Biochemist: The target is the type III secretion chaperone SycN from Comamonas.

Target sequence: MSMEQALADLGHRIGIAALAPGPNDSLQLRFASGAALGVARQGEQVVVHLSEPVAAHEATVLLLRAMKRAALPEAGAAAIQPGLFSADGQDWLVLALRLAEQGLGARELEQAMQGLQTLLQRLRSD

Starting binder: MPEEYPAVETLSRTRDEEGTTTFVLRLENEDGDVLYLRVEIDEDQNVEVFRIDENGNVIEKDLEFEDVIRFRPGDDVRPNFLFAQ

Predicted complex (target, then binder):
Amino acid sequence: MSMEQALADLGHRIGIAALAPGPNDSLQLRFASGAALGVARQGEQVVVHLSEPVAAHEATVLLLRAMKRAALPEAGAAAIQPGLFSADGQDWLVLALRLAEQGLGARELEQAMQGLQTLLQRLRSD
Amino acid sequence: MPEEYPAVETLSRTRDEEGTTTFVLRLENEDGDVLYLRVEIDEDQNVEVFRIDENGNVIEKDLEFEDVIRFRPGDDVRPNFLFAQ
């Protein structure tokens, strides 16, 4: 199943019509919280990423916390890759997962999104 | 003077049989200067940081995470994995 079909199926499940990648094989959704969810094809993989604004003076400490959380045994089944970047006039902490596009479905996308959100929520609870 | 980097990208994440998780990081500034780091986090949450070359060979050891990863806002510097390449 392709990323396009998996996104379309996910959109149907969550009530978002015409959920589809744009011209760069990517999709980004912004939430009222300021967080951003993205899905992008890269070769034979689909990258799911969740980003949230961070203060520049806290960014390195938060990155280390995210890496330590991603290294915990209960998070070990999901190969979450943290990062930092600047874009759109803001600084961002990003959490990303890579999935094989072959066999990808709406369930796998939703599970990836939930795993990223869970780690991000735990990071905020520290 | 330590370099400041507007982006930090994780290139890989692996875990060995002893439970140590290794991240390989790529830091790039707006001038195109690149720094590679290996960050090892064991089961007890102890952190070791190494500077490595692009082939993974250790150049420096006993680095402190917050001393070498000095984040500075850039104009629009994004890790490669966030957008299609």
């Amino acid at each position: 199943m392709s990323m396009e079909q998996a996104l379309a199926d996910l959109g149907h499940r969550i009530g978002i019509a015409a959920l589809a990648p744009g011209p760069n094989d990517s999709l980004q959704l912004r939430f009222a919280s300021g967080a951003a969810l993205g899905v992008a094809r890269q070769g034979e993989q689909v990258v799911v990423h969740l980003s949230e604004p961070v203060a520049a003076h806290e960014a390195t400490v938060l990155l280390l916390r995210a890496m330590k959380r991603a290294a915990l045994p209960e998070a070990g089944a999901a190969a979450i890759q943290p990062g930092l970047f600047s874009a759109d006039g803001q600084d961002w902490l990003v959490l990303a997962l890579r999935l094989a596009e072959q066999g990808l479905g709406a369930r796998e996308l939703e599970q990836a999104m939930q795993g990223l959100q869970t780690l991000l929520q735990r990071l905020r609870s520290d | 003077m330590p370099e400041e980097y507007p982006a930090v990208e994780t290139l890989s994440r692996t875990r060995d049989e002893e439970g140590t998780t290794t991240f390989v990081l790529r830091l790039e500034n707006e001038d195109g200067d690149v720094l590679y780091l290996r960050v090892e986090i064991d089961e007890d949450q102890n952190v070791e940081v190494f500077r490595i070359d692009e082939n993974g060979n250790v150049i420096e050891k006993d680095l402190e995470f917050e001393d070498v990863i000095r984040f500075r806002p850039g104009d629009d510097v994004r890790p490669n994995f966030l957008f299609a390449q």

Structural biologist: All structures and outcomes here are computed predictions, untested by experiment.

Biochemist: Binder I41 packs against target helix residues M67, K68 and A71. If the starting design, our reference, acquires I41M plus A84P, at a loop position without steady contact, which way does predicted binding move?

Structural biologist: Downward, most likely. M41 loses target A71, P84 only grazes the target, and binder V47 loses its packing. Branched isoleucine may fit this helix better, but either mutation could be responsible.

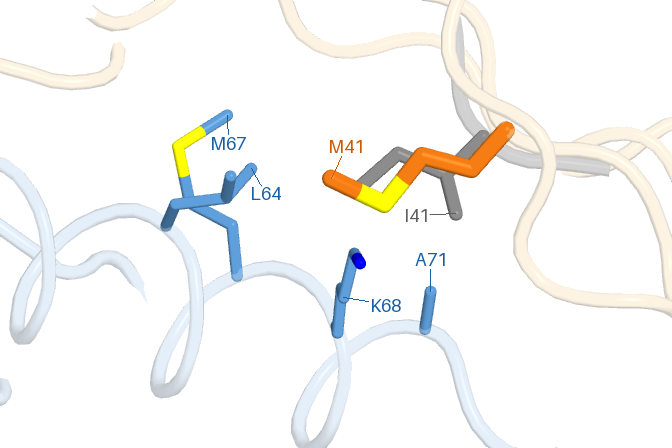
I41M beside target L64, M67, K68 and A71, with the old side chain gray, the new orange and the target blue. Only one of the repeated predictions is pictured each time, with dashes for its possible hydrogen bonds; the discussion ignores those that don't recur across predictions.

Biochemist: Binder Q45 packs on target K68 and hydrogen-bonds to its backbone. Does predicted binding rise with Q45W?

Structural biologist: No, it falls. Tryptophan lies against target K68, R69 and L72, but the added packing apparently cannot replace the lost hydrogen bond.

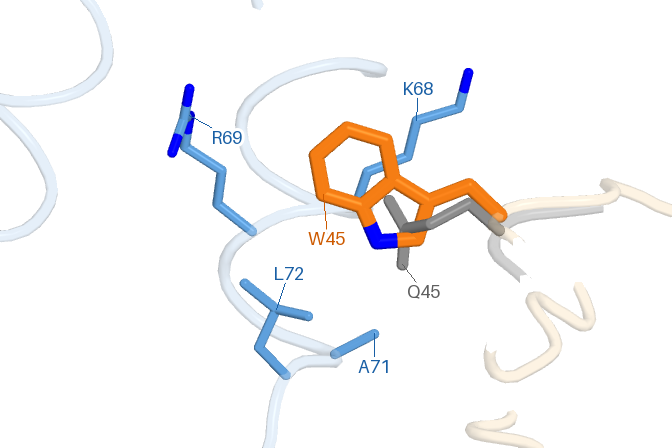
Q45W with target K68, R69, A71 and L72.

Biochemist: Binder R78, in a loop, rests on target F85 and A87. Is the R78F variant predicted to bind more strongly?

Structural biologist: No, it appears comparable, so the reference stands. Phenylalanine keeps only A87, which may be enough.

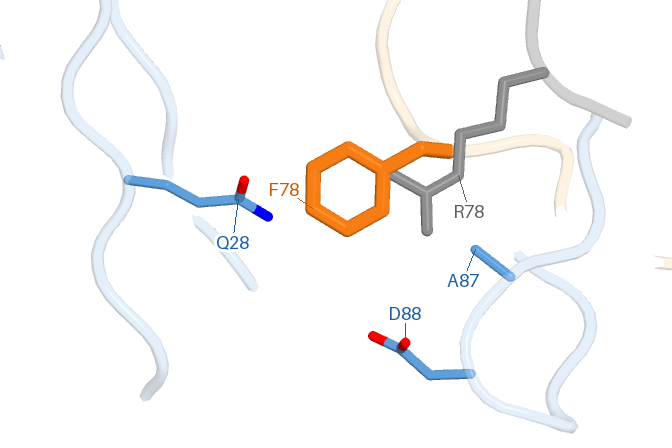
R78F with target Q28, A87 and D88, the old binder overlaid on the new pose.

Biochemist: Binder D33 has no steady contact, and F83 makes a backbone hydrogen bond to target Q42. Where do D33Y and F83M together take predicted binding?

Structural biologist: Upward, most likely, and both enter the reference. Neither new residue touches the target steadily, though binder F81 gains target V47. The contacts don't clearly explain the gain.

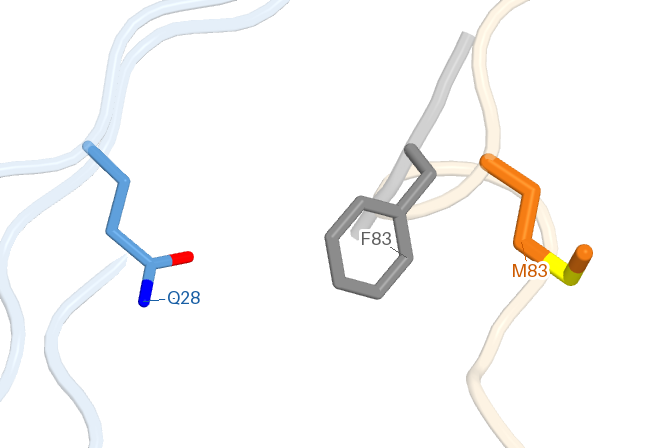
F83M with target Q28.

Biochemist: Binder I69 packs on target T60 and hydrogen-bonds to it through the backbone. Does modelled binding rise after I69V?

Structural biologist: Yes, it rises, and this becomes the reference. Valine keeps both interactions, so the contacts offer no explanation; perhaps the smaller side chain settles more easily.

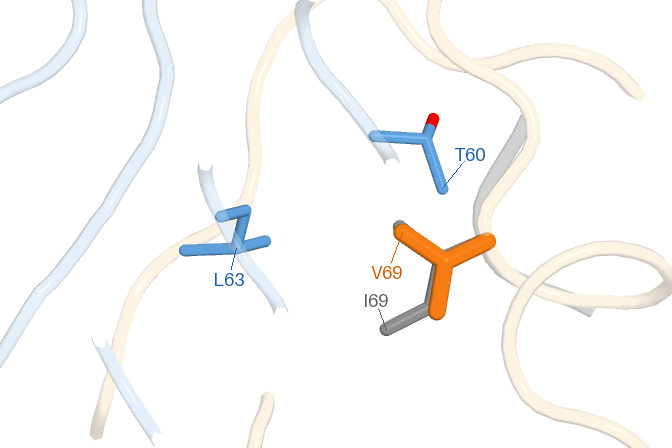
I69V with target T60 and L63.

Biochemist: Binder R78 now also forms a salt bridge with target D88, while L82 packs on target H49, F85 and V94. Is R78K with L82Y predicted to bind more strongly?

Structural biologist: No, about equally, and neither is kept. K78 retains only A87, while Y82 trades V94 for a hydrogen bond to target Q28. Gains and losses may cancel.

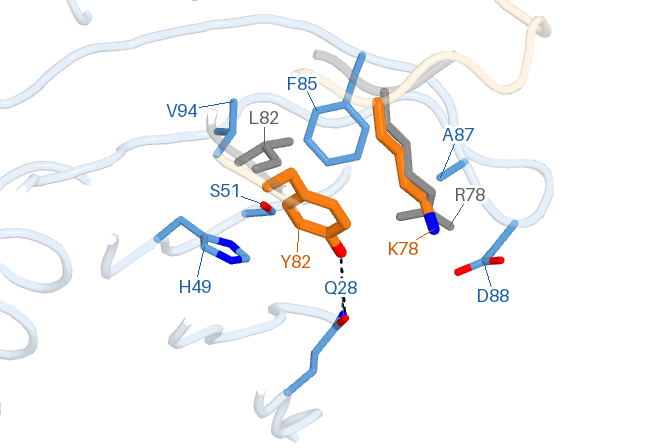
R78K and L82Y with target Q28, H49, F85, A87, D88 and V94.

Biochemist: Binder A84 just brushes target N24 and A40. Which way would A84I move predicted binding?

Structural biologist: Probably nowhere, so we keep alanine. Isoleucine reaches target Q28 and F85, but packing near the binder's tail seems to add little.

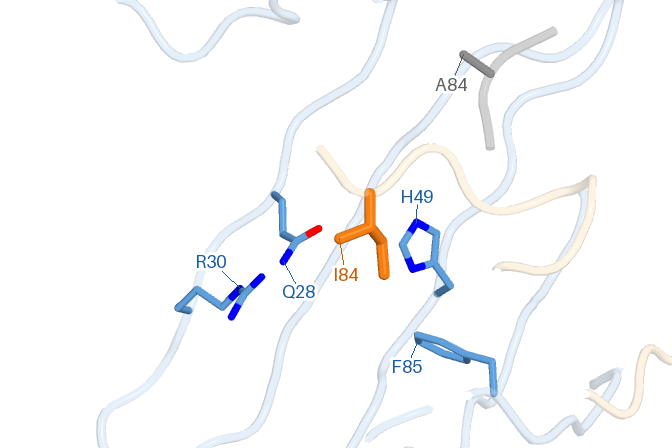
A84I with target Q28, R30, H49 and F85, the old binder overlaid on the new pose.

Biochemist: Binder F65 covers target T60, L63, L64 and M67, and E66 touches T60. Does computed binding rise with F65L and E66K?

Structural biologist: No, it falls. L65 loses L63 and M67, and K66 hardly reaches T60. Leucine may be too small for this hydrophobic patch, though the trial doesn't separate the mutations.

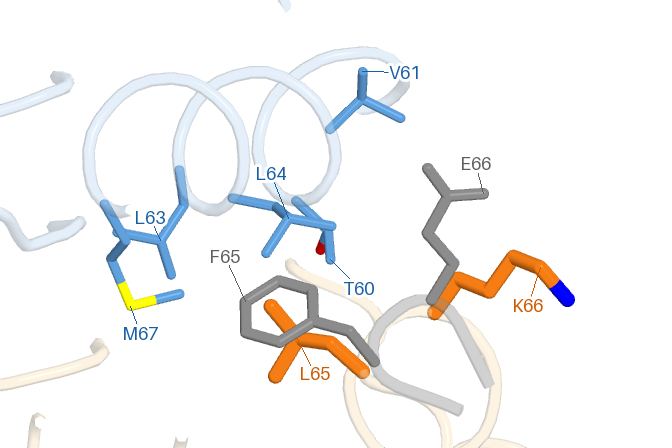
F65L and E66K with target T60, V61, L63, L64 and M67.

Biochemist: Binder F71 packs on target A59, L84, F85 and D91, and L82 on H49, F85 and V94. Is F71N with L82E predicted to bind more strongly?

Structural biologist: No, more weakly. Both positions lose steady contact and the pose shifts. Polar side chains probably suit these largely nonpolar surfaces poorly, though each mutation's share is unknown.

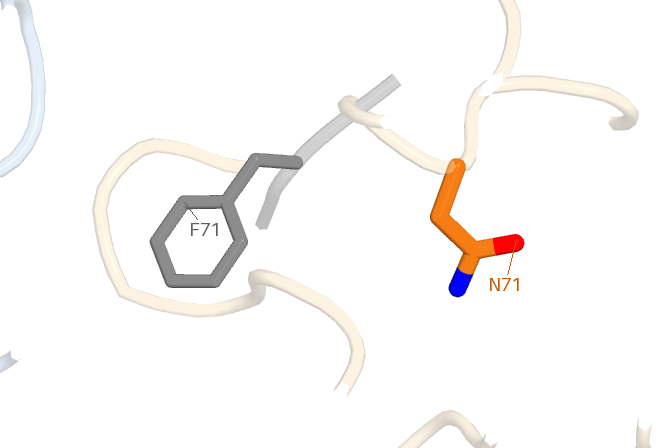
F71N, with the old binder overlaid on the new pose and no target residue close enough to draw.

Biochemist: The next trial pairs I41Y, at the binder position against target M67, K68 and A71, with Q85Y, where there is no steady contact. Where does predicted binding go?

Structural biologist: Far downward, with no reliable pose. Tyrosine may crowd the helix, and methionine at 41 also appeared in a weaker variant, but neither was tried alone.

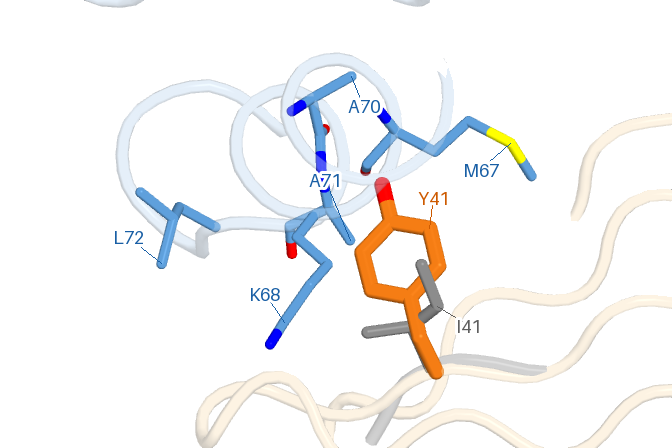
I41Y with target M67, K68, A70, A71 and L72, the variant overlaid on the earlier design's pose.

Biochemist: Binder G74 makes a backbone hydrogen bond to target S86. Does predicted binding rise after G74Y?

Structural biologist: No, it drops. The bond disappears, and binder F71 loses target A59, L84 and F85. The loop may need a backbone shape that glycine adopts more easily.

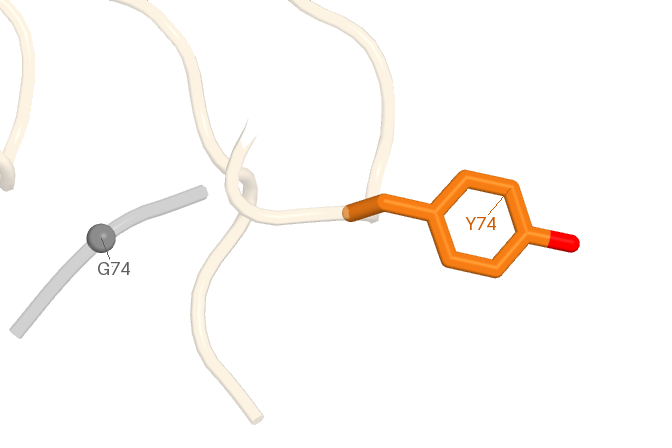
G74Y, with the old binder overlaid on the new pose and no target residue close enough to draw.

Biochemist: Binder T10 packs on target Q81 and hydrogen-bonds to the backbone of P82. Is T10V predicted to bind more strongly?

Structural biologist: No, it appears weaker. Valine packs on both, and backbone bonds to Q81 form, but the bond to P82 goes. Threonine's hydroxyl probably matters at this strand edge.

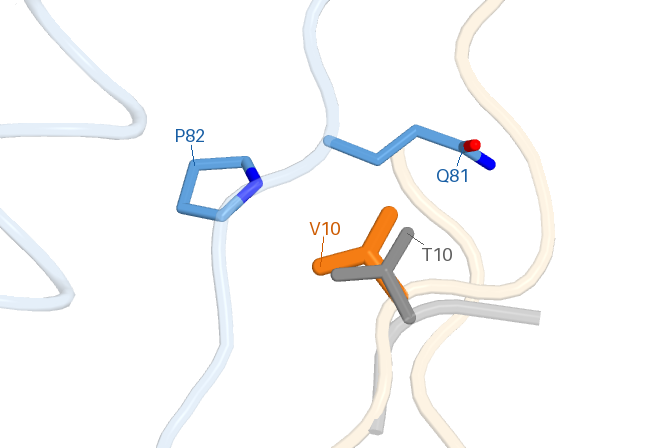
T10V with target Q81 and P82.

Biochemist: Binder R78 still contacts target F85, A87 and D88. Which way would R78M move modelled binding?

Structural biologist: Downward, most likely. Methionine keeps only F85. Phenylalanine and lysine also lacked the salt bridge, yet held A87 in variants that stayed level, so losing A87 may be the difference.

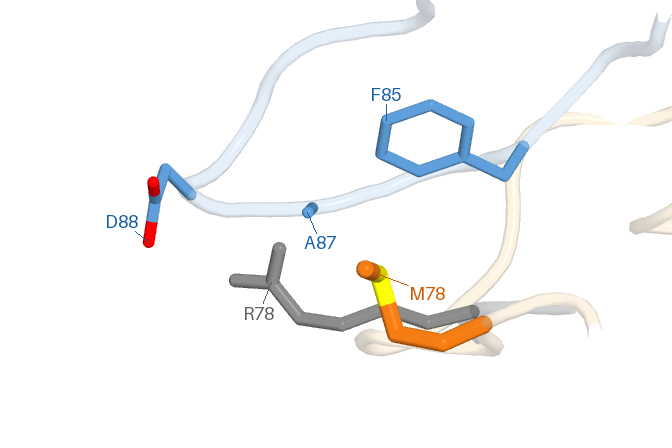
R78M with target F85, A87 and D88.

Biochemist: Binder E66 rests on target T60. Does predicted binding rise with E66Q?

Structural biologist: No, it stays flat, and glutamate remains. Glutamine packs similarly, so the negative charge seems dispensable.

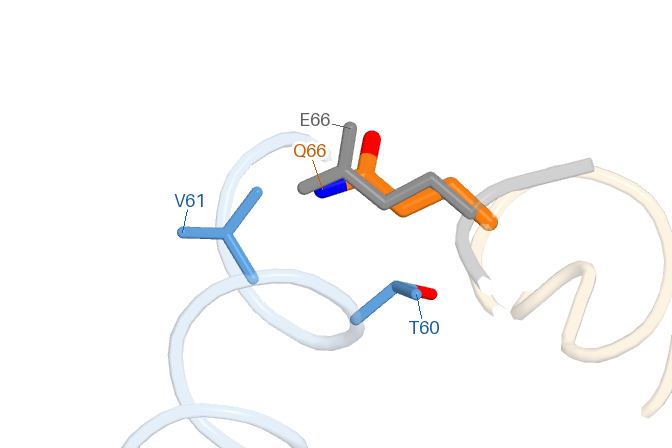
E66Q with target T60 and V61.

Biochemist: Binder P6, on the first strand, skims target L84, F85 and S86. Is P6E predicted to bind more strongly?

Structural biologist: No, it appears comparable and isn't kept. Glutamate's contact is just as faint, suggesting a tolerant position.

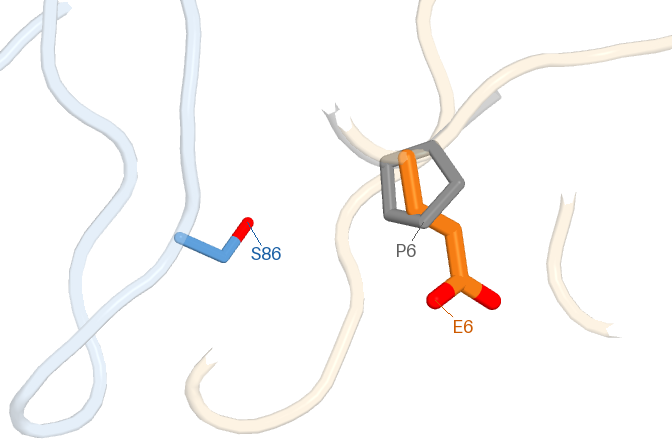
P6E with target S86.

Biochemist: Binder R13 packs on target A79 and hydrogen-bonds to the backbone of A70. If the reference acquires R13V and, at that lightly touching proline, P6D, where does predicted binding go?

Structural biologist: Upward, most likely, and both carry forward. V13 loses the hydrogen bond but packs on target A79 and Q81, and binder F23 gains A70. D6 stays peripheral. Valine suits strands and may fit more snugly, but no trial isolates it.

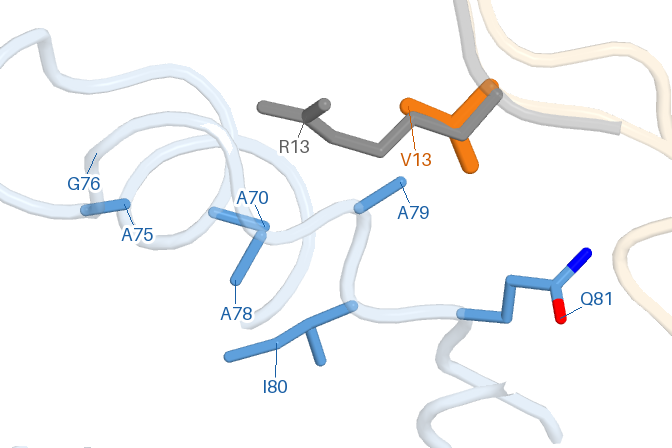
R13V with target A70, A79, I80 and Q81.

Biochemist: Binder M83 has no steady contact. Does computed binding rise on reverting it with M83F?

Structural biologist: No, it stays flat, so methionine remains. Phenylalanine reaches target F85 without evident benefit. That hints that D33Y contributed to the earlier gain, though the background has changed.

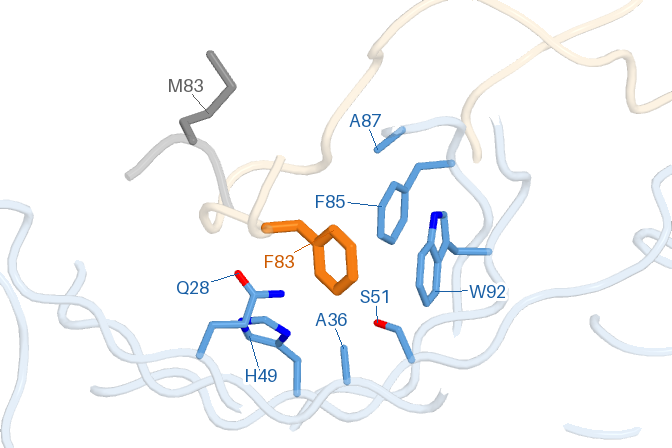
M83F with target Q28, H49, F85 and W92, the old binder overlaid on the new pose.

Biochemist: Binder V8 packs on target L63 and L84 and pairs backbones with L84; binder V47 packs on target L64 and K68. Is V8I with V47S predicted to bind more strongly?

Structural biologist: No, about the same, and neither is kept. I8 preserves valine's contacts, while S47 barely reaches K68. New backbone bonds to target P82 and K68 may compensate.

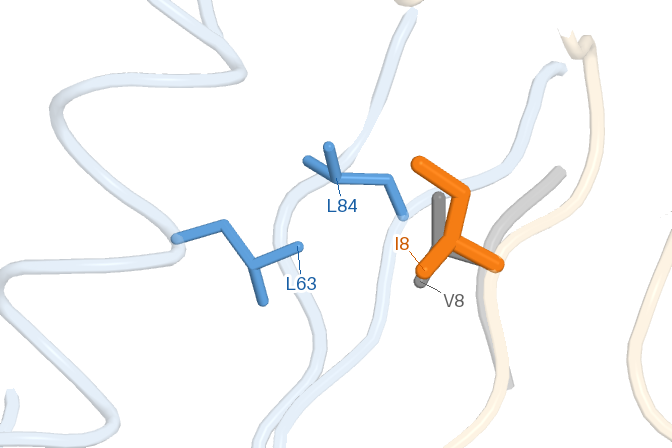
V8I with target L63 and L84.

Biochemist: Which design is best overall?

Structural biologist: The one carrying P6D, R13V, D33Y, I69V and F83M. It has a confidently modelled interface and is predicted to bind far better than the start.

Final binder: MPEEYDAVETLSVTRDEEGTTTFVLRLENEDGYVLYLRVEIDEDQNVEVFRIDENGNVIEKDLEFEDVVRFRPGDDVRPNFLMAQ

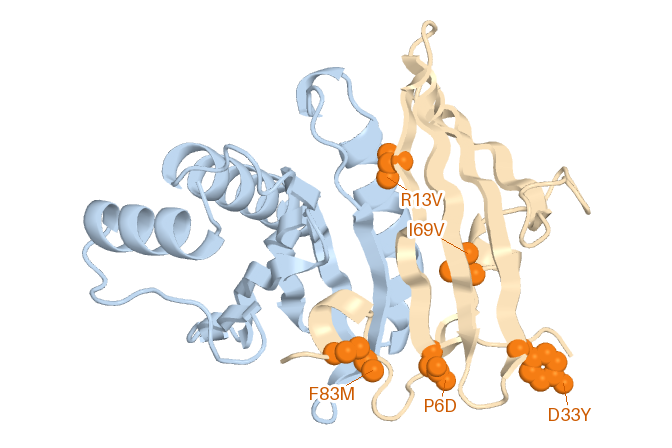
The final complex, target pale blue and binder pale orange, with changed side chains as orange spheres.

Biochemist: What does this target want from a binder?

Structural biologist: The predictions favor hydrophobic cover for the target helix from T60 to A71, supplied by binder F23, L25, V39, I41, F65 and a compact V69. Binder F71 covers target A59 and L84, while F81 and L82 lie on the sheet around H49.

They also favor backbone pairing from binder V8 to target L84 and V77 to S86, hydrogen-bonding side chains at binder 10 and 45, glycine at 74, and a residue at 78 that reaches target A87. Valine at 13 belongs to an improved pair, while 6, 66 and 83 tolerated the swaps tried.

Avoid trading those hydrogen bonds for packing or putting bulk at 74. Judging from paired mutations, also avoid enlarging 41, shrinking 65, or making 71 and 82 polar together. Extra contacts alone don't reliably improve predicted binding.